Side-chain changes in a nanobody against a hemerythrin-like protein

The target is a hemerythrin-like domain-containing protein: MTQIEWDDSLSVGIKLIDEQHKMLIQRIKDLSDAVEQARGLEKILQTLDFMIDYTEFHFSTEEKHMKKLGYPAFDVHKKQHDEFNSTLDCLVEDFEEEGATDALSISINTFLINWLVKHIKSMDKKFGEFLQKKEFEI

The starting binder is a nanobody (VHH): QLQLVESGGGLVQAGGSMRLSCAASGTLVGYEFGWHRQAPGKQRELVAKIGNFVIELDDSVKGRFTISRDNTKNTVYLQMNSLKVEDTAVYYCAAYHRLRKTWEYWGQGTQVTVSS

This is the structural model for those sequences.
Amino acid sequence: MTQIEWDDSLSVGIKLIDEQHKMLIQRIKDLSDAVEQARGLEKILQTLDFMIDYTEFHFSTEEKHMKKLGYPAFDVHKKQHDEFNSTLDCLVEDFEEEGATDALSISINTFLINWLVKHIKSMDKKFGEFLQKKEFEI
Amino acid sequence: QLQLVESGGGLVQAGGSMRLSCAASGTLVGYEFGWHRQAPGKQRELVAKIGNFVIELDDSVKGRFTISRDNTKNTVYLQMNSLKVEDTAVYYCAAYHRLRKTWEYWGQGTQVTVSS
């Protein structure tokens, strides 16, 4: 199963956001570990629930600061968050109906890793640059 | 599919305490839980919401109400202390879907009446 680790290429230059990205990575690892260790459906669902909750907490943190500070690309950034939530909702419903099959578990893990890395490098880094250029602290 | 069953309401004197319980059953992944209340002639309002990482409390109840969750019983509690007459309302347990950002399931409501 694909694995993810924090490295400095993922830093967006903002301590709060970097710490939350590290926690998201840990939640994805917890889900991958629960699936690989065959800990049973209840534990996998619990881990998935924690990951969903932390992801939404993280999105809300970014969106709150973007709105407060007048970030010009807020609408485009929020649209990516909304599309992620919609896709994840569909995958979670499939997971609940079918159970933790190998194919579905791999699909969720791959989606989470690929999306997070792409989103950080393309979108969150731009927000980090905005904060630094404007000397905003969050 | 989610079901929410409230218990614990009733009559209490001002300054008193009461604990409401909400037993949740069914598929719980992706949901936060909360308490809303509706006083006579007023709109329903969020009182408290609890997720895995964040608790939200309405300003009017901060310092007096505590929301908590027992995951082994899938039960959410609202501890109400220092009750005031204006806390009189029907209290509803509800489930909020994090990804769809909507309140999707509601209990039947339990009456809390605070007498002076």

The site lies on target helices, where acidic residues such as D49, D53, E56, D89 and E93 mix with nonpolar ones such as L45, L48, F50, I52, F57 and L88. The nanobody meets it with its loops CDR1, CDR2 and CDR3. Numbering is sequential along each chain and follows no antibody scheme.

Structures and outcomes alike are computed predictions, with nothing measured in a lab. Each variant makes one change to the working design, the best-ranked binder so far, and is compared with it.

1. Problem: What does L99V, a shorter side chain in CDR3, do to the starting design? Solution: It ranks far worse. L99 rests against target I52, N85, L88 and D89, whereas valine keeps only N85, and its binder neighbors R98 and R100 lose some packing too. Valine probably cannot reach far enough to fill this space. L99 stays.

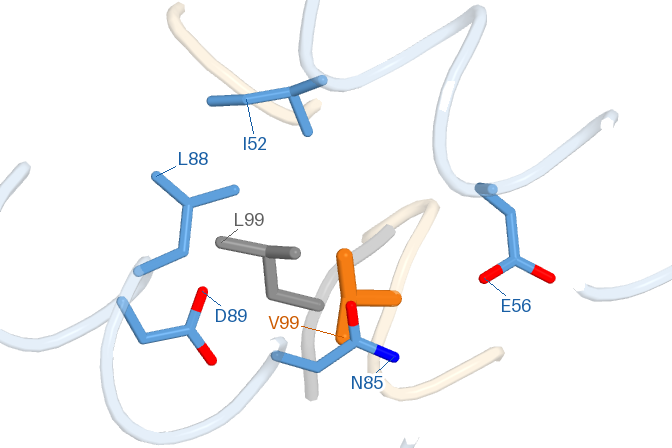
L99V is shown with the old side chain in gray, the new one in orange, and target I52, E56, N85, L88 and D89 in blue. Dashes in these pictures mark polar contacts in a single prediction; the text counts only contacts that most of the models share.

2. Problem: How does G51S in CDR2 fare? Solution: The variant ranks better. Glycine only grazes target D53, while serine forms a hydrogen bond to it. A small hydroxyl donor suits a carboxylate, which may explain the gain, although binder F53 loses its contact with target R27. S51 joins the working design.

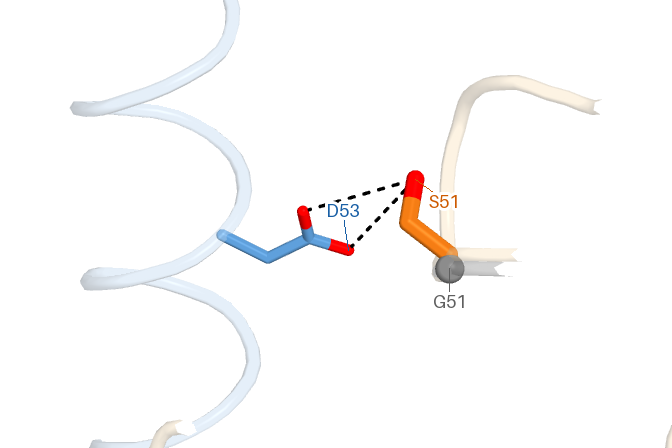
G51S is shown beside target D53.

3. Problem: What follows from T27H in CDR1? Solution: The change is predicted to be harmless, with no gain. Histidine lies against target E96 as threonine does. The hydrogen bond from binder S51 to target D53 disappears, so that bond may not be the whole reason for serine's benefit. T27 is kept.

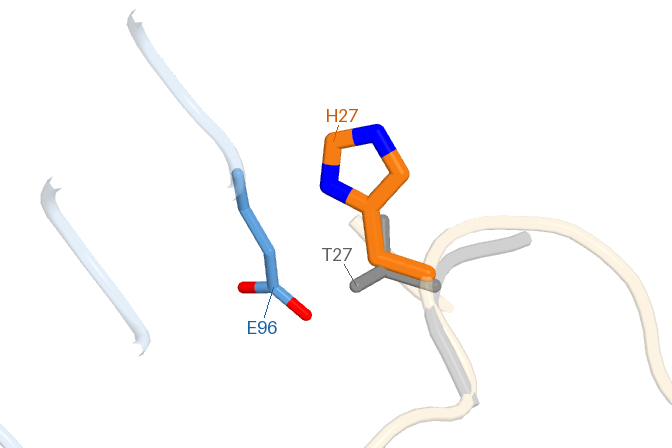
T27H is shown beside target E96.

4. Problem: What happens when L99F puts an aromatic ring in CDR3? Solution: The variant is predicted to bind far more weakly. Phenylalanine keeps target I52 and D89 but loses leucine's contacts with E56, N85 and L88, and binder R100 no longer lies against target D89. The rigid ring seems to fit poorly here, and leucine remains.

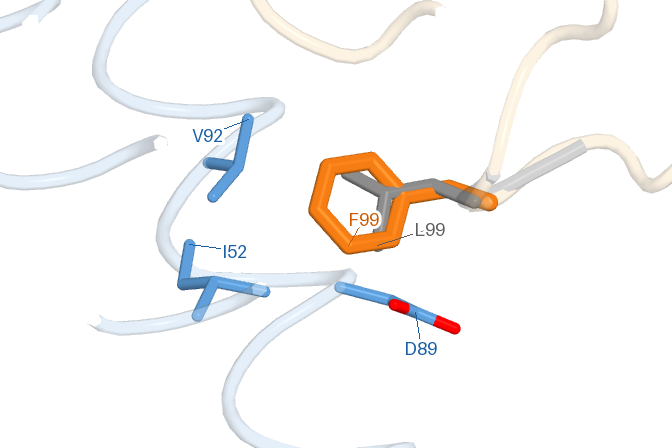
L99F is shown with target I52, D89 and V92, the old binder laid onto the new pose.

5. Problem: What is the effect of R98I, which trades a charge in CDR3 for a hydrocarbon? Solution: The predicted effect is positive. Arginine forms salt bridges with target D49 and D53 and lies against I52 and D53. Isoleucine gives up the bridges, keeps the packing and adds target E56. A compact nonpolar group may cover this spot at less cost than a flexible, charged one that must shed water. I98 is carried forward with S51.

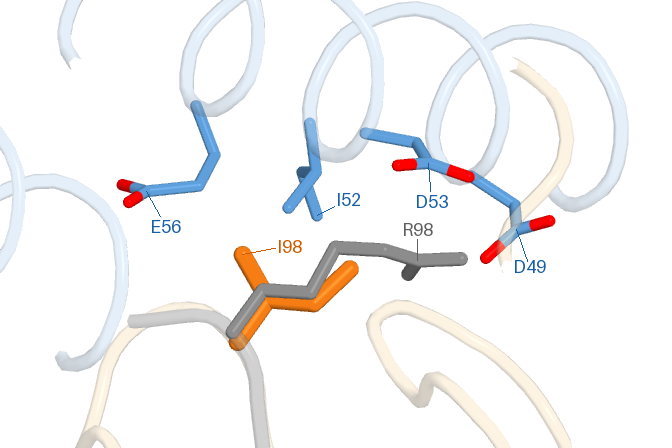
R98I is shown among target D49, I52, D53 and E56.

6. Problem: Where does F33L in CDR1 rank? Solution: It ranks about level with the working design. Neither side chain touches the target consistently. Elsewhere, binder F53 gains target F50 and F57, and target D49 gains a salt bridge from binder K73 while losing a hydrogen bond from binder N52. These shifts bring no net benefit, and F33 stays.

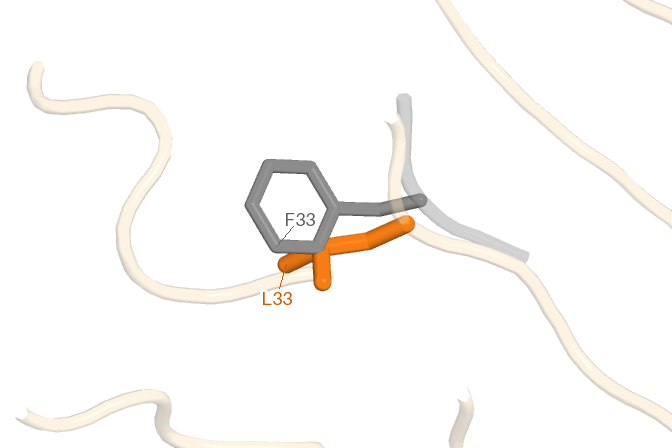
F33L is shown with no target residue close enough to draw.

7. Problem: What comes of adding a hydroxyl in CDR2 with F53Y? Solution: The predicted effect is neutral. Tyrosine keeps the ring's contacts with target D53 and Y54, adds packing against F50 and hydrogen bonds to that residue's backbone. The bond may only repay the cost of taking the hydroxyl out of water. The binder keeps F53.

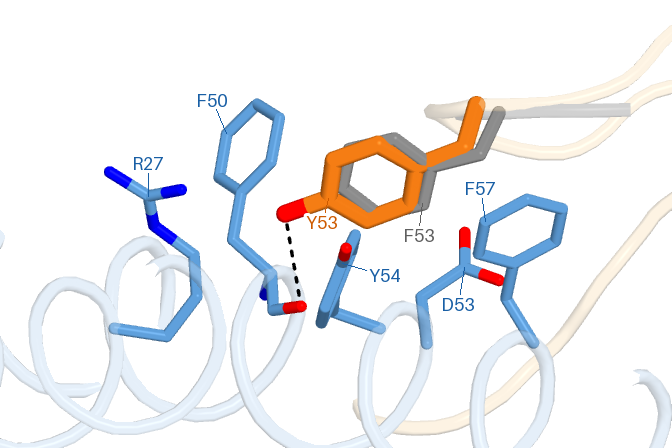
F53Y is shown with target R27, F50, D53, Y54 and F57.

8. Problem: How does L99F fare now that its binder neighbor is I98? Solution: It again ranks far worse. This time the ring touches the same target residues as leucine, I52, N85, L88 and D89. However, binder I98 loses target I52, and binder R100 loses its packing against target D89. The bulkier ring plausibly displaces its neighbors, and L99 is retained.

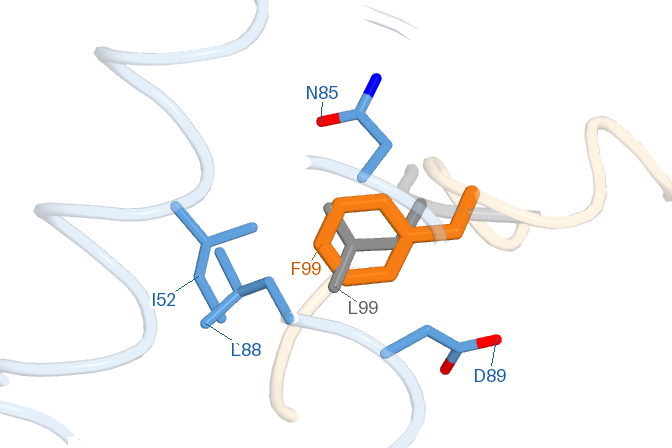
L99F is shown among target I52, N85, L88 and D89.

9. Problem: What does V29R, a positive charge in CDR1, do? Solution: It is predicted to be very harmful. Valine sits against target L45, L48 and D49. Arginine gains a salt bridge with D49 but loses L48, and the hydrogen bonds to D49 from the binder's G30 backbone and N52 vanish. The new bridge apparently cannot replace a close nonpolar fit and the bonds around it. V29 stays.

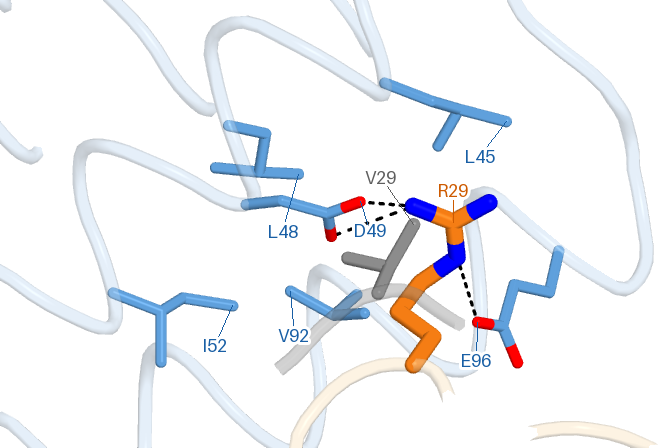
V29R is shown with target L45, L48, D49, I52, V92 and E96.

10. Problem: How does R100Y in CDR3 compare? Solution: The predicted effect is strongly negative. Arginine lies against target D89 and forms salt bridges with D89 and E93. The tyrosine variant cannot be placed reliably on the target, so its contacts are unknown. Loss of the charge pairing is a likely cause, and R100 is kept.

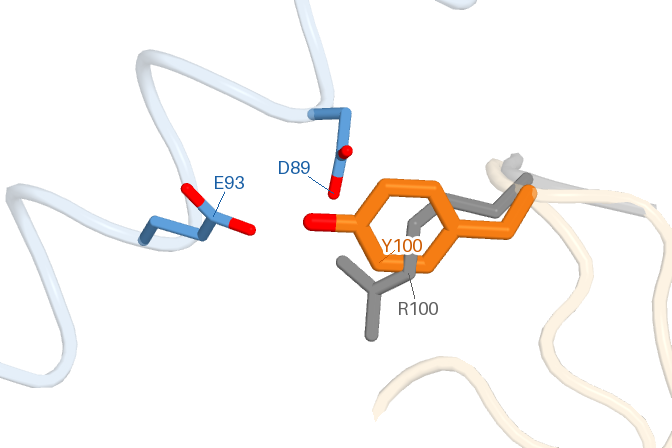
R100Y is shown near target D89 and E93, the variant laid onto the earlier design's pose.

11. Problem: What results from T27N, an amide in CDR1? Solution: The ranking hardly moves. Threonine only brushes target E96 in the working design, and asparagine forms a hydrogen bond to it. Water probably competes for this bond, leaving it worth little. T27 remains.

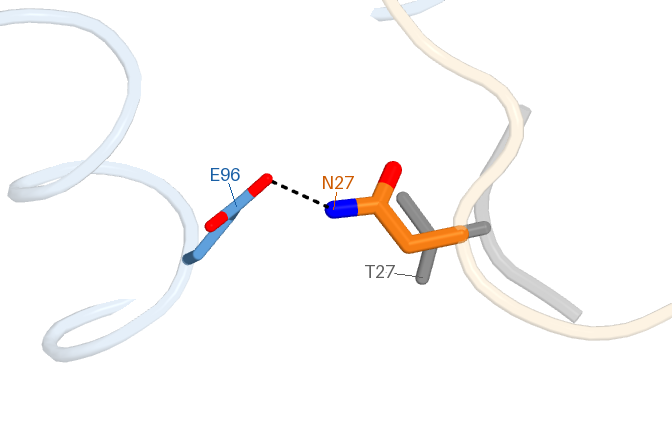
T27N is shown beside target E96.

12. Problem: What happens when N52D turns a CDR2 amide into an acid? Solution: Binding is predicted to be far weaker. Asparagine hydrogen bonds to target D49 and D53, bonds to D53 through its backbone as well, and nestles against F50 and D53. No trustworthy arrangement emerges for the variant. Aspartate's side chain lacks the amide's donor and would presumably repel these acids. N52 stays.

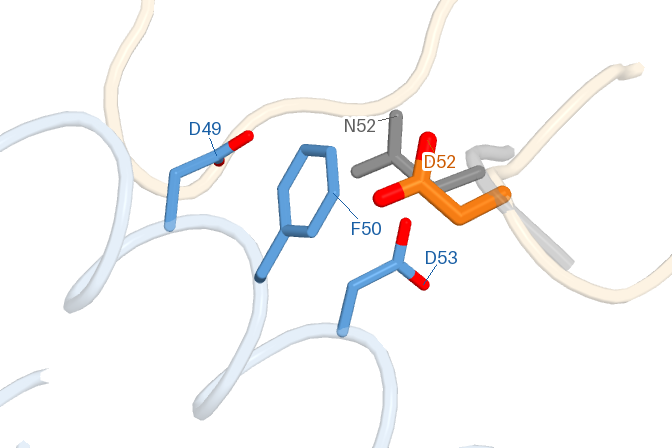
N52D is shown near target D49, F50 and D53, the variant laid onto the earlier design's pose.

13. Problem: What happens when E32Q turns a CDR1 acid into an amide? Solution: The variant is predicted to bind more tightly. Glutamate holds a negative charge close to target D53, whereas glutamine hydrogen bonds to it. Binder F53 also gains contact with target F50. Replacing repulsion with a bond, at nearly the same size, likely explains the gain. Q32 joins S51 and I98 in the working design.

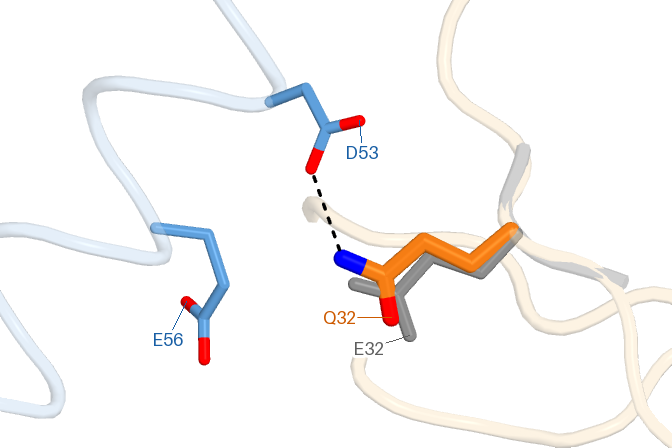
E32Q is shown with target D53 and E56.

14. Problem: What is the effect of removing a CDR1 hydroxyl with Y31F? Solution: It is predicted to be harmless, though no better. Either ring only skims target D49, so the hydroxyl seems to matter little. Binder K101 loses a salt bridge that it makes with target E56 in the working design and sits near the like charge of target K78, at no evident cost. Y31 is retained.

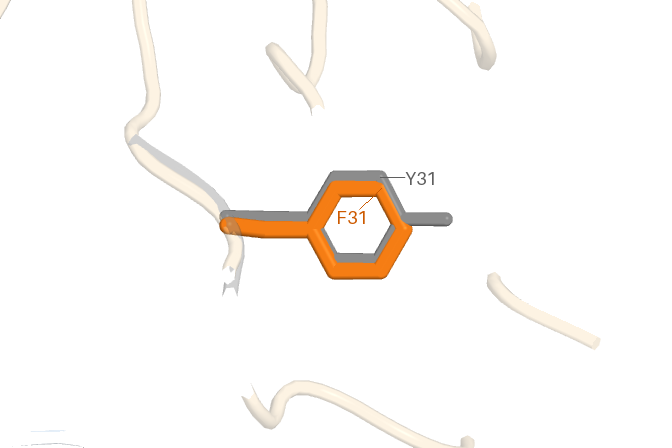
Y31F is shown with no target residue near enough to draw.

15. Problem: How does F53H, a smaller and more polar ring in CDR2, fare? Solution: It ranks worse. Histidine keeps target D53 and Y54 but exchanges F50 for F57. Binder K101 also loses its bridge to target E56, though Y31F does the same without penalty. Since tyrosine is tolerated here, the position appears to prefer a larger, less polar ring. F53 stays.

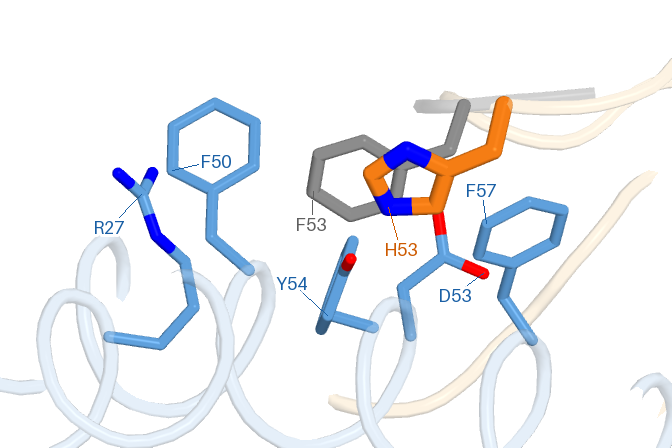
F53H is shown with target R27, F50, D53, Y54 and F57.

16. Problem: What does V54T in CDR2 do? Solution: Predicted binding is about the same. Threonine leans on target F57 just as valine does. The two share a branched shape, which may matter more here than polarity. The working design keeps V54.

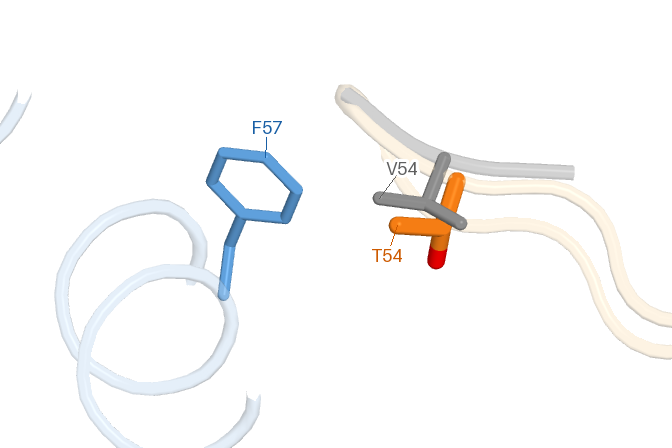
V54T is shown beside target F57.

17. Problem: What follows when I98R returns arginine to this CDR3 position, with Q32 now present? Solution: The variant ranks far worse. Arginine regains salt bridges with target D49 and D53 and, like isoleucine, touches I52, D53 and E56, while binder K101 loses its bridge to target E56. These contacts do not explain so large a drop, but the direction agrees with variant 5 and may reflect the cost of burying a charge. I98 remains.

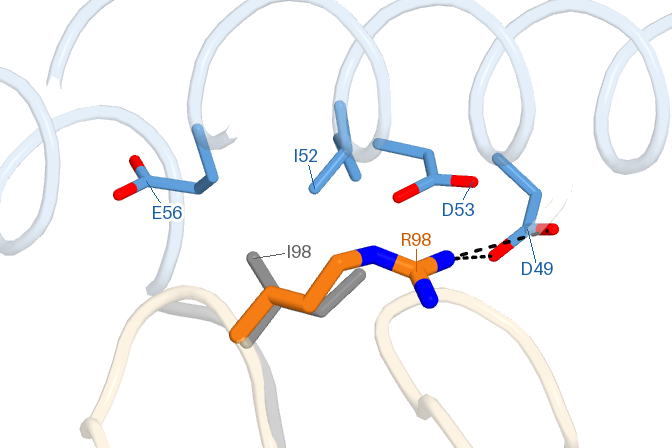
I98R is shown among target D49, I52, D53 and E56.

18. Problem: Where does S51D in CDR2 leave the design? Solution: The change is predicted to be very harmful. Serine makes only slight contact with target D53 in the working design, and aspartate sets a negative charge beside that acid. Repulsion is the likely cause, and S51 is kept.

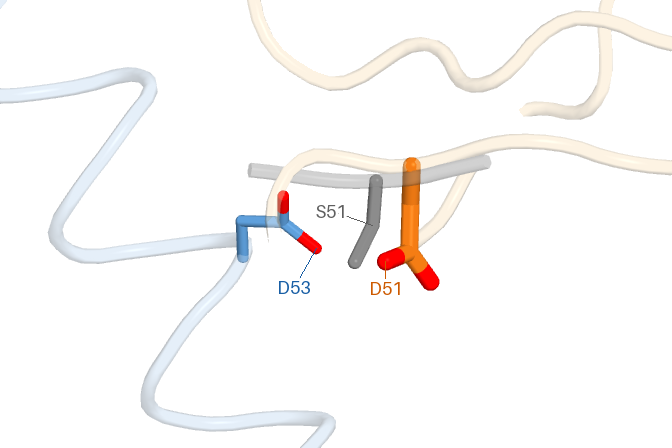
S51D is shown beside target D53.

The best design overall carries G51S, R98I and E32Q. It ranks far better than the start, and its interface is predicted with confidence.

Its sequence is: QLQLVESGGGLVQAGGSMRLSCAASGTLVGYQFGWHRQAPGKQRELVAKISNFVIELDDSVKGRFTISRDNTKNTVYLQMNSLKVEDTAVYYCAAYHILRKTWEYWGQGTQVTVSS

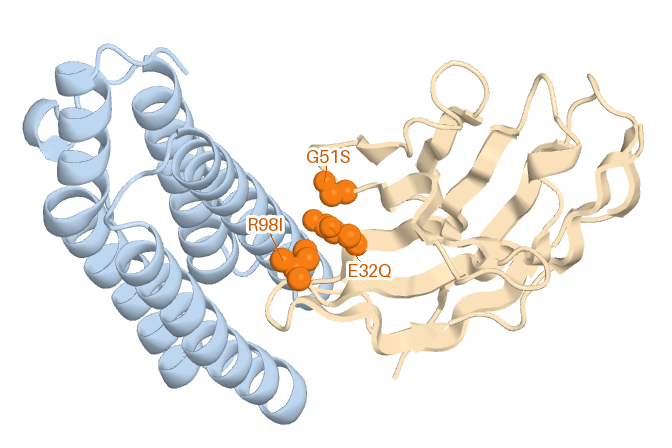
The whole final complex is shown with the target in pale blue, the binder in pale orange and the side chains changed by E32Q, G51S and R98I as orange spheres.

Around target D49 and D53, the predictions favor neutral hydrogen bond donors. Binder Q32 and N52 bond to target D53, with the small S51 nearby, and the binder's G30 backbone bonds to target D49. An acid at binder position 32, 51 or 52 ranks below the neutral residue. Positive charge is favored at binder R100, opposite target D89 and E93, but arginine is disfavored at positions 29 and 98 even though it forms salt bridges there.

The nonpolar contacts favor well-matched shapes: binder V29 against target L45 and L48, binder I98 against target I52, and binder L99 against target I52 and L88. Binder position 53 does best with phenylalanine or tyrosine against target F50 and Y54, while binder positions 27, 31, 33 and 54 tolerate the changes tried. On these predictions, a binder should avoid acids near target D53, long charged side chains in its compact nonpolar positions, histidine at position 53, and a shorter or aromatic replacement for L99.